Scientist: The target is the Sphingomonadales protein annotated "MetA-pathway of phenol degradation", possibly one domain of it: MKFRHAALVAAVLSGMAGGAQAQSSQEQAAQDQAVQGQSAQDQAAQGQAGQEQAAQGGGPAQPSPITVSGSAGIVSDYRFRGVSQSDRQLAVQGGITVSHASGPYAGVWASNLAGWGTFGGANMELDLLAGYKAALGDTATLDVGLTWYMYPGGAAKTDFAEPFAKLTGTAGPATLTAGVAYAPRQQALGRWYRSGAAAVAGTYTNPGAKDDNLYLWGDGALAITGTPLTAKAHIGHSRGQDGLGPNATAVSPTGAYWDWSLGLDTSWRGLTLGLAYVDTDISDRAAAYLLPAFSKGQDGTGSIAGGTIVAALTAAF

The starting design is a 63-residue minibinder: SNLNPEEEASAKTFAELLKILLAILEPGLQKAIDDGDEEMKEMTQILMEFLRQKLQEFEDFLA

Folding the sequences together gives this model.
């Protein structure tokens, strides 16, 4: 664990030192990731965008149908669908994706976590993903795939699979995405406990229960004319069980909730810096039954779903 | 500075946002110190020190 964190930090540091020659498509893909930290799905988007821009660059034809791409970054607070996974603290994140020009891709993504509270106290998330991208004309892309979320060192049934589909296109000066992710009934999302205190104590009321989660979202990005800035917005809705499972506290707290963000990105030679306001409609009162498992500290108080400013720095390769 | 106007504007904007990133990392560092979380503290300190050094180099380049 410590050796892997040092390797991730070293990769971020090396990328920041050497990024002077990045292509504009890599800068765009890094901008798409910087505001909310990186997910495995966002990693795959970077890989395909980079390959398409390299092909359009006007140099000699490069016939390789395979692209290996990656990213490394930091975020001041890792928010997964608006909910902090790092106890409102630094996360170091990275991933690698292998993409084929005909559309298929596969990748891995990782981040450190808080090491207490949600996910049974896991201090790492490791995601595997695979999918397929199809161009729909000149201006839109359909992306369908599967993410397998893993939480080494967490509770016994934390891992879960989540199929997804998203459509991305341009509309004048804007880039828009609409997406859906559906985690089928799985033990990781099931309601095993009566309260957040019972979850911490390991006191089951219904061990082995299975539940699902549906997530719908939209993203927008708009380059601000006359500046080096890109404005970004996000909105999402999660619907699932009420958050009292081995992993459900982070995925479906309160059973249903909205998350949103509004931010600005800028890129310089393959590096992207982003700032965003990130929030949810999860109130402290509505989440009180999830305490202490759903809190901003081991004292079992506060919330990891409140509004905050998130800063991120990402390098793409 | 040998940058063209577009590159210079982007670089200056990037430097300002990097200062904001450093400021936003401070509460998380203080929390790690208060919690006795030596791994989070060390990781955050190392990264912030590196970023401060690179910001200074970057500002010197822009001068």
């Amino acid at each position: 664990m410590k050796f892997r964190h040092a390797a991730l930090v070293a990769a971020v540091l090396s990328g920041m030192a050497g990024g002077a020659q990045a292509q504009s498509s890599q800068e765009q893909a890094a901008q798409d990731q910087a505001v909310q930290g990186q997910s495995a799905q966002d990693q795959a988007a970077q890989g395909q965008a980079g390959q398409e821009q390299a092909a359009q660059g006007g140099g000699p034809a490069q016939p390789s149908p395979i692209t290996v791409s990656g990213s490394a970054g930091i975020v001041s607070d890792y928010r997964f669908r608006g909910v902090s996974q790092s106890d409102r603290q630094l996360a170091v994140q990275g991933g690698i994706t292998v993409s084929h020009a005909s559309g298929p891709y596969a990748g891995v993504w990782a981040s450190n976590l808080a090491g207490w509270g949600t996910f049974g106290g896991a201090n790492m998330e490791l995601d595997l993903l695979a999918g397929y991208k199809a161009a729909l004309g000149d201006t839109a892309t359909l992306d369908v795939g599967l993410t397998w979320y893993m939480y080494p060192g967490g509770a016994a049934k934390t891992d879960f699979a989540e199929p997804f589909a998203k459509l991305t296109g341009t509309a004048g000066p804007a880039t828009l995405t609409a997406g859906v992710a559906y985690a089928p009934r799985q033990q990781a999302l099931g309601r095993w406990y009566r309260s957040g205190a019972a979850a911490v104590a390991g006191t089951y009321t219904n061990p082995g229960a299975k539940d699902d989660n549906l997530y719908l979202w939209g993203d927008g990005a708009l380059a601000i004319t006359g500046t080096p800035l890109t404005a970004k917005a996000h909105i999402g809705h999660s619907r699932g069980q009420d958050g009292l499972g081995p992993n459900a506290t982070a995925v479906s707290p309160t059973g249903a909730y909205w998350d949103w963000s509004l931010g600005l990105d800028t890129s310089w030679r393959g590096l992207t810096l982003g700032l965003a306001y990130v929030d949810t409609d999860i109130s402290d009162r509505a989440a009180a039954y999830l305490l202490p498992a759903f809190s901003k500290g081991q004292d079992g108080t506060g919330s990891i779903a409140g509004g905050t400013i998130v800063a991120a720095l990402t390098a793409a390769f | 500075s040998n940058l063209n106007p577009e590159e210079e504007a982007s670089a200056k904007t990037f430097a300002e946002l990097l200062k904001i990133l450093l400021a936003i990392l401070e509460p998380g560092l203080q929390k790690a110190i208060d919690d006795g979380d030596e791994e989070m503290k060390e990781m955050t300190q190392i990264l912030m020190e590196f970023l401060r050094q690179k910001l200074q180099e970057f500002e010197d380049f822009l001068a």

Colleague: All structures and outcomes here are a model's predictions, plausible but unverified by experiment.

Scientist: I'm deciding whether to order the M40L variant. Does it bind better or worse than the starting design?

Colleague: Much worse; predicted binding drops sharply. Met40, in the binder's second helix, rests against target loop residues Gln89 and Leu90. With leucine, no reliable binding position emerges. Perhaps the branched side chain lacks methionine's reach and flexibility.

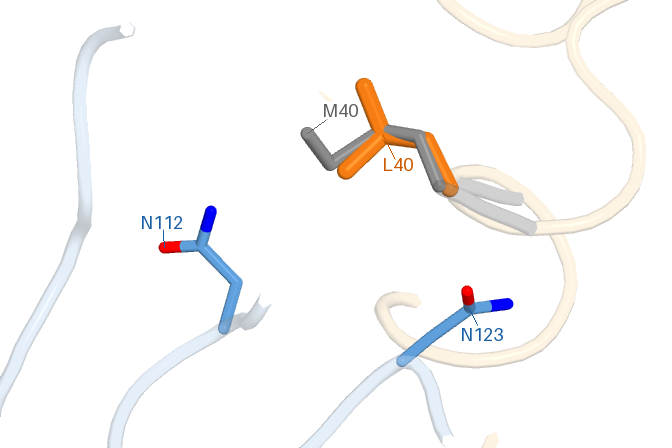
M40L near target Asn112 and Asn123, with the old binder laid onto the new pose, the old side chain gray, the new one orange and target residues blue. The close-ups each come from a single predicted structure, whose polar contacts are dashed; a bond that most other predictions lack is treated as absent in the text.

Scientist: Would E7D with A32E bind better or worse than the starting design?

Colleague: Far worse, the model predicts. In the binder's first helix, Glu7 grazes target Trp268 and Arg269, while Ala32 makes a backbone hydrogen bond to target Gln89. Shortening one acid and adding another leaves the binder's placement uncertain, and neither replacement can be singled out.

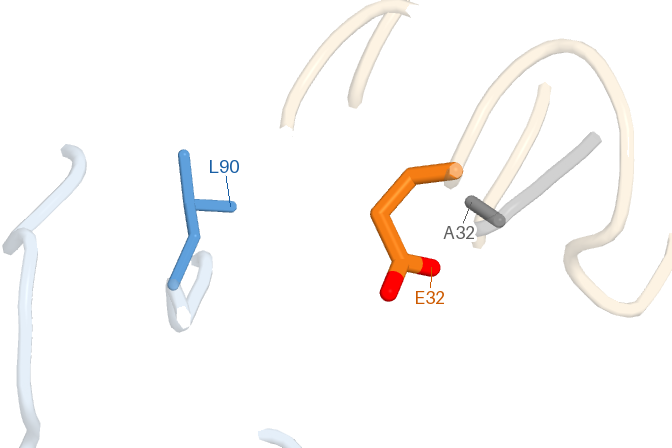
A32E near target Leu90, with the old binder overlaid on the new pose.

Scientist: Does the L21I variant bind less well?

Colleague: Yes, much less well in the prediction. Binder Leu21 lies against target strand residues Leu273, Ala311 and Leu313, and isoleucine yields no convincing complex. It is similarly hydrophobic, so its branching next to the backbone may be the difficulty.

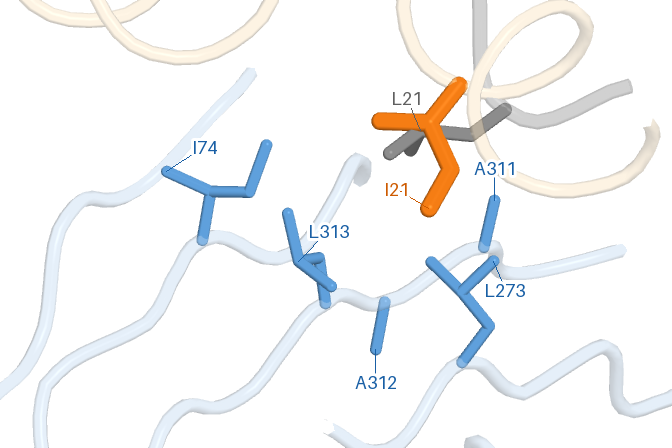
L21I with target Ile74, Leu273, Ala311, Ala312 and Leu313.

Scientist: Might F58L be expected to bind more poorly?

Colleague: No; predicted binding is similar. Both side chains touch target Trp268, suggesting this contact needs no aromatic ring. Elsewhere, binder Ala32 loses its hydrogen bond to target Gln89, and binder Lys31 nears the target's like-charged Arg88. The starting design stays.

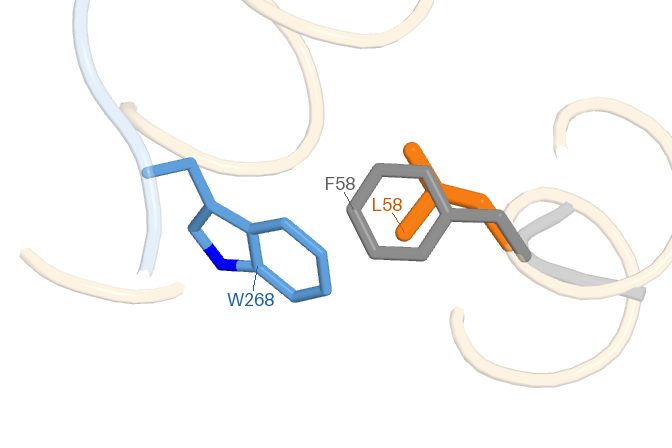
F58L with target Trp268.

Scientist: What would you expect from L47V and L51K together?

Colleague: Expect much weaker binding. Binder Leu47 contacts target Ile74 and Leu90, while binder Leu51 brushes Ile74 and Leu313. The variant has no dependable placement. A charge beside those hydrophobic residues could be costly, but its effect cannot be separated from valine's.

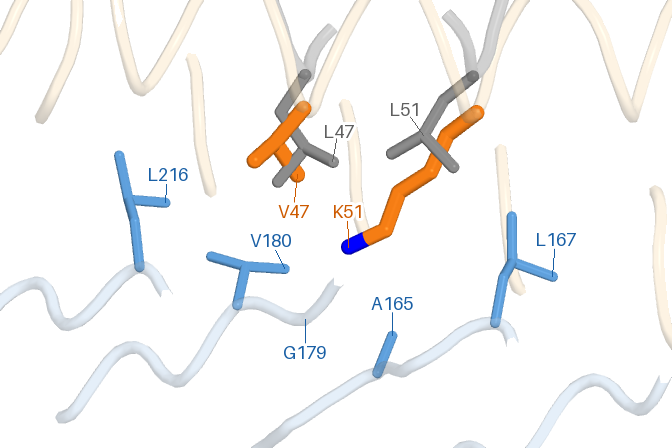
L47V and L51K near target Ala165, Leu167, Gly179, Val180 and Leu216, with the old binder overlaid on the new pose.

Scientist: Suppose I order S10D. Does it bind better or worse?

Colleague: Worse; computed binding falls a long way. Binder Ser10 lightly touches target Pro228, Ser267 and Trp268, and with aspartate the model cannot settle on a complex. A negative charge may be poorly accommodated beside those uncharged residues.

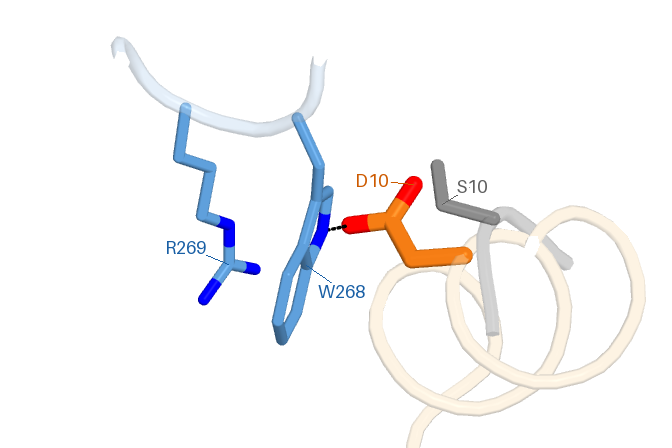
S10D near target Trp268 and Arg269, with the old binder overlaid on the new pose.

Scientist: Would A9F bind better or worse than the starting design?

Colleague: Far worse, by prediction. Binder Ala9 has no consistent target contact, yet phenylalanine leaves the binding arrangement unresolved. The contacts don't explain this result.

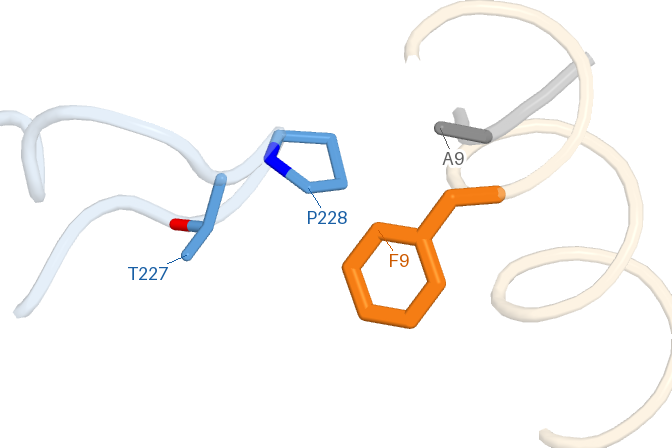
A9F with target Thr227 and Pro228.

Scientist: Does the L47A variant bind less well?

Colleague: No, it is predicted to bind better, and becomes the best design so far. Where leucine presses on target Ile74 and Leu90, alanine only skims Val9, Leu13 and Leu90. Binder Glu39 now meets target His5, and the backbone hydrogen bond to target Gln89 passes from binder Ala32 to Gly28, though binder Lys31 approaches target Arg88. The smaller side chain may let the helices settle differently. That casts suspicion on lysine in the earlier pair, without clearing valine.

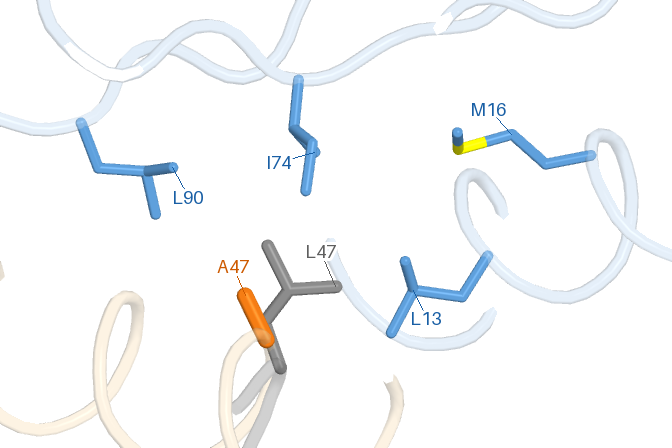
L47A with target Leu13, Met16, Ile74 and Leu90.

Scientist: With L47A carried forward, might E39Q bind more poorly?

Colleague: Yes, much poorer binding is expected. Binder Glu39 touches and hydrogen-bonds to His5 in a target helix. With glutamine, the binder cannot be placed reliably. Glutamine is similar in size and can also form hydrogen bonds, so the negative charge may matter.

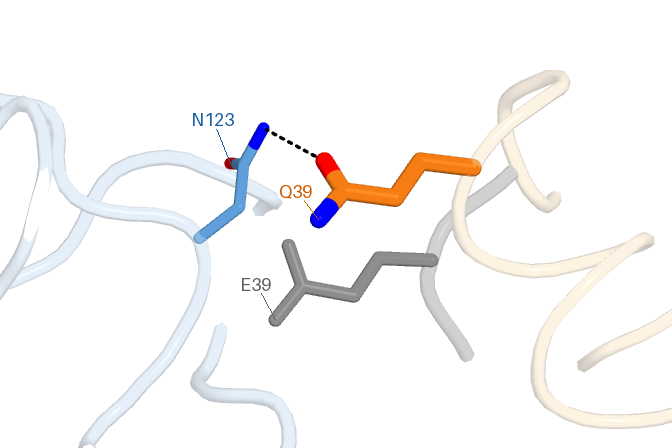
E39Q near target Asn123, with the old binder overlaid on the new pose.

Scientist: What would you expect if L18W were applied?

Colleague: Expect far weaker binding. Binder Leu18 sits against target Leu273, and tryptophan gives no well-defined complex. Its double ring may be too bulky for that spot on the strand.

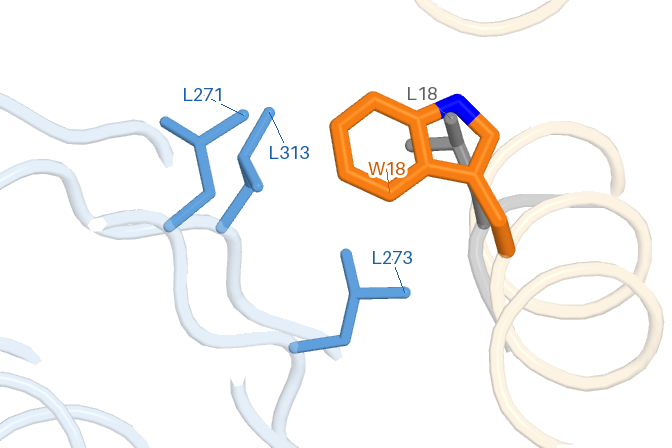
L18W with target Leu271, Leu273 and Leu313.

Scientist: I'm considering ordering D37A. Does it bind better or worse than the best design so far?

Colleague: Worse; modelled binding drops steeply. Asp37, in the loop between the binder's helices, has no persistent target partner in this design, but alanine leaves the docking uncertain. The contacts offer no explanation, though aspartate might help shape the loop.

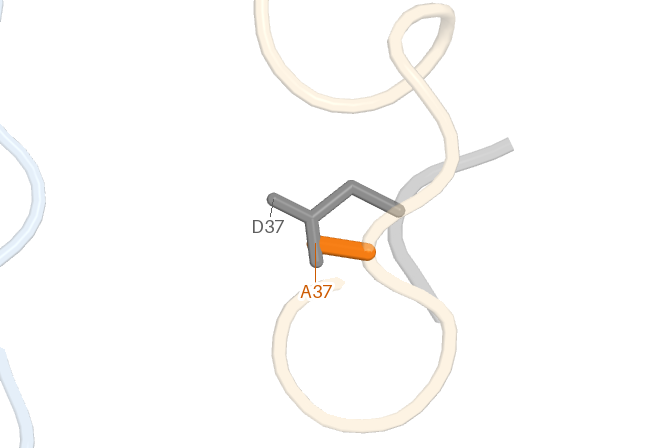
D37A, with the old binder overlaid on the new pose and no target residue close enough to draw.

Scientist: Would F61A bind better or worse?

Colleague: Far better, the model predicts, so it joins L47A in the best design so far. Neither side chain makes lasting contact with the target. Elsewhere, binder Glu7 and Ser10 gain contact with target Trp268, binder Phe14 reaches target Ser267, and binder Lys31 is no longer near target Arg88. The benefit seems indirect, perhaps because removing a bulky ring changes how the helices sit.

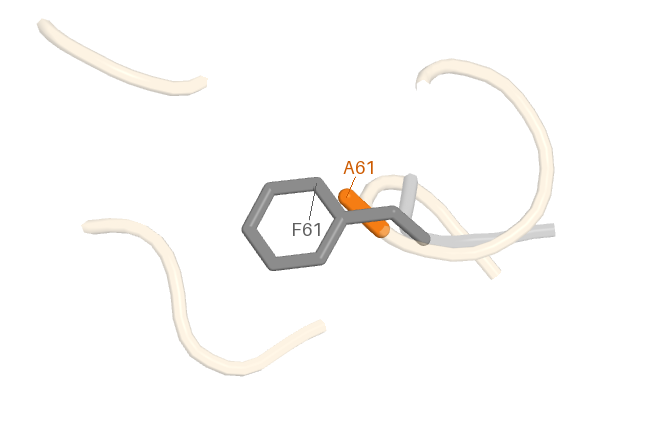
F61A, with no target residue close enough to draw.

Scientist: Does a variant adding T13M and K31A bind less well?

Colleague: Yes, predicted binding is much weaker. Binder Thr13 touches target Pro228 and Thr266, whereas methionine keeps only Pro228. Binder Lys31 forms a salt bridge with target Asp87 and leans on Gln89; alanine does neither. The binder shifts, so its Leu21 gains target Leu273 and Leu313 and its Leu25 gains Ile74, but its Glu7, Ser10 and Ala11 all lose target Trp268. Either replacement, or both, could be responsible.

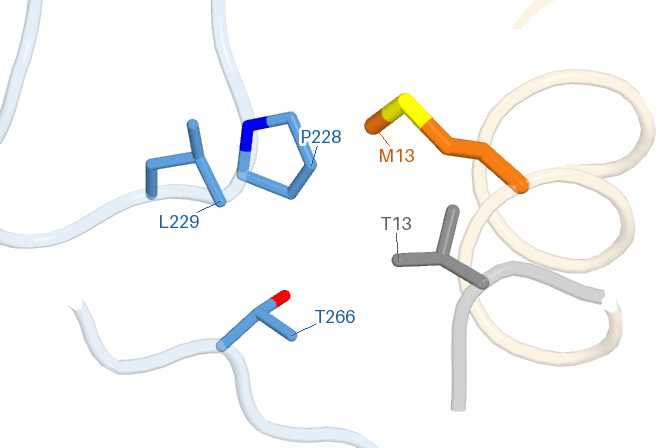
T13M with target Pro228, Leu229 and Thr266.

Scientist: Might F50H be expected to bind more poorly?

Colleague: Yes, far poorer binding is expected. Binder Phe50 nestles against target Leu13, Met16 and Ile74, and histidine produces no trustworthy arrangement. Its smaller, more polar ring probably suits this hydrophobic patch less well.

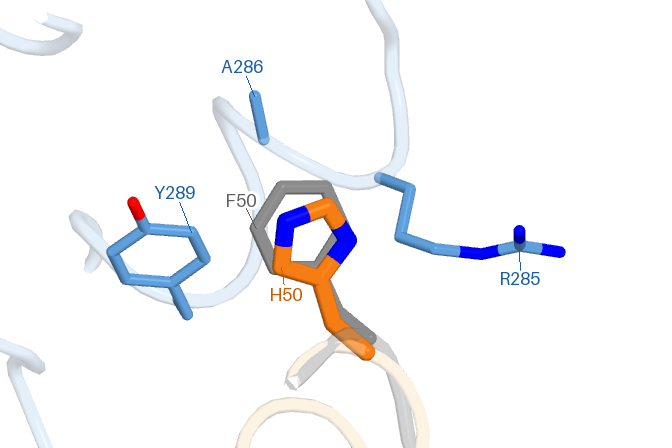
F50H near target Arg285, Ala286 and Tyr289, with the old binder overlaid on the new pose.

Scientist: What would you expect from A11W?

Colleague: Expect much weaker binding. Binder Ala11 lies directly against target Trp268, and with tryptophan the model finds no clear fit. A small side chain may be what lets the first helix approach so closely.

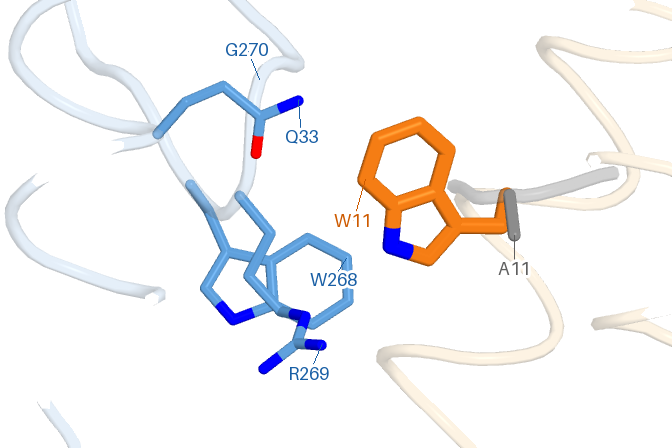
A11W near target Gln33, Trp268, Arg269 and Gly270, with the old binder overlaid on the new pose.

Scientist: If I order L21F with G28S, does it bind better or worse than the best design so far?

Colleague: Better; predicted binding improves, and both replacements are kept. Binder Leu21 contacts only target Ala311 in the preceding design, while phenylalanine spans Ile74, Val75, Ser76, Ala311, Ala312 and Leu313. Binder Ser28 retains glycine's backbone hydrogen bond to target Gln89. Binder Thr13 and Leu17 gain target Leu229 and Leu275, respectively, while binder Phe14, Met43 and Phe50 lose target Thr272, Asn112 and Ile74. A broad ring may cover these strands in a way isoleucine cannot, but no variant isolates its contribution from serine's.

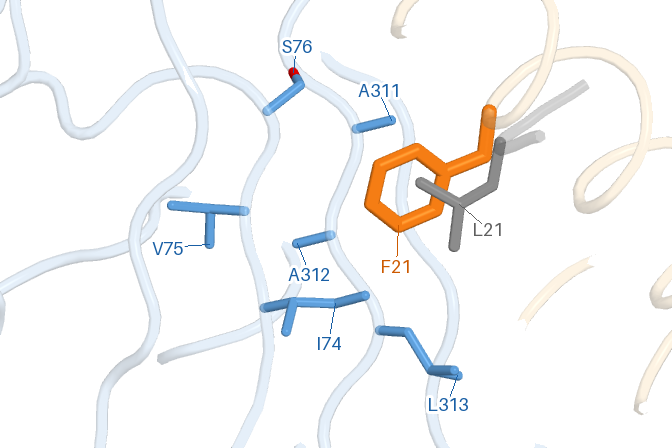
L21F with target Ile74, Val75, Ser76, Ala311, Ala312 and Leu313.

Scientist: Which design is best overall?

Colleague: The one carrying L21F, G28S, L47A and F61A, which is predicted to bind far better than the start, with a confidently modelled interface: SNLNPEEEASAKTFAELLKIFLAILEPSLQKAIDDGDEEMKEMTQIAMEFLRQKLQEFEDALA

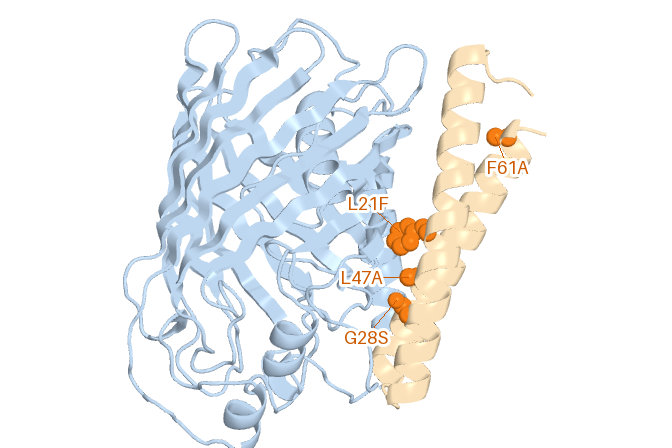
The whole final complex, with the target pale blue, the binder pale orange and side chains that differ from the start as orange spheres.

Scientist: What does this target want from a binder?

Colleague: The predictions favor a hydrophobic face on the binder's first helix, with Phe14, Leu17, Leu18, Ile20, Phe21 and Ile24 covering the target strands around Leu273, Leu275, Ala311 and Leu313. Small binder residues at 10 and 11 suit target Trp268, which accepts either phenylalanine or leucine at binder position 58.

On the second helix, they favor flexible Met40 against target Gln89 and Leu90, nonpolar Phe50 against target Leu13, and alanine at 47 and at the noncontacting position 61. Polar partners complete the interface: binder Ser28 bonds to target Gln89 through a backbone hydrogen bond, binder Glu39 meets target His5, and binder Lys31 and Asp37 form salt bridges with target Asp87 and Lys296 in the final complex.

They disfavor bulky aromatics at binder positions 9, 11 and 18, aspartate at 10, histidine at 50, and removing the acids at 37 and 39. Even the conservative L21I and M40L fare badly in the model, so the predictions favor matching side-chain shape as well as hydrophobicity.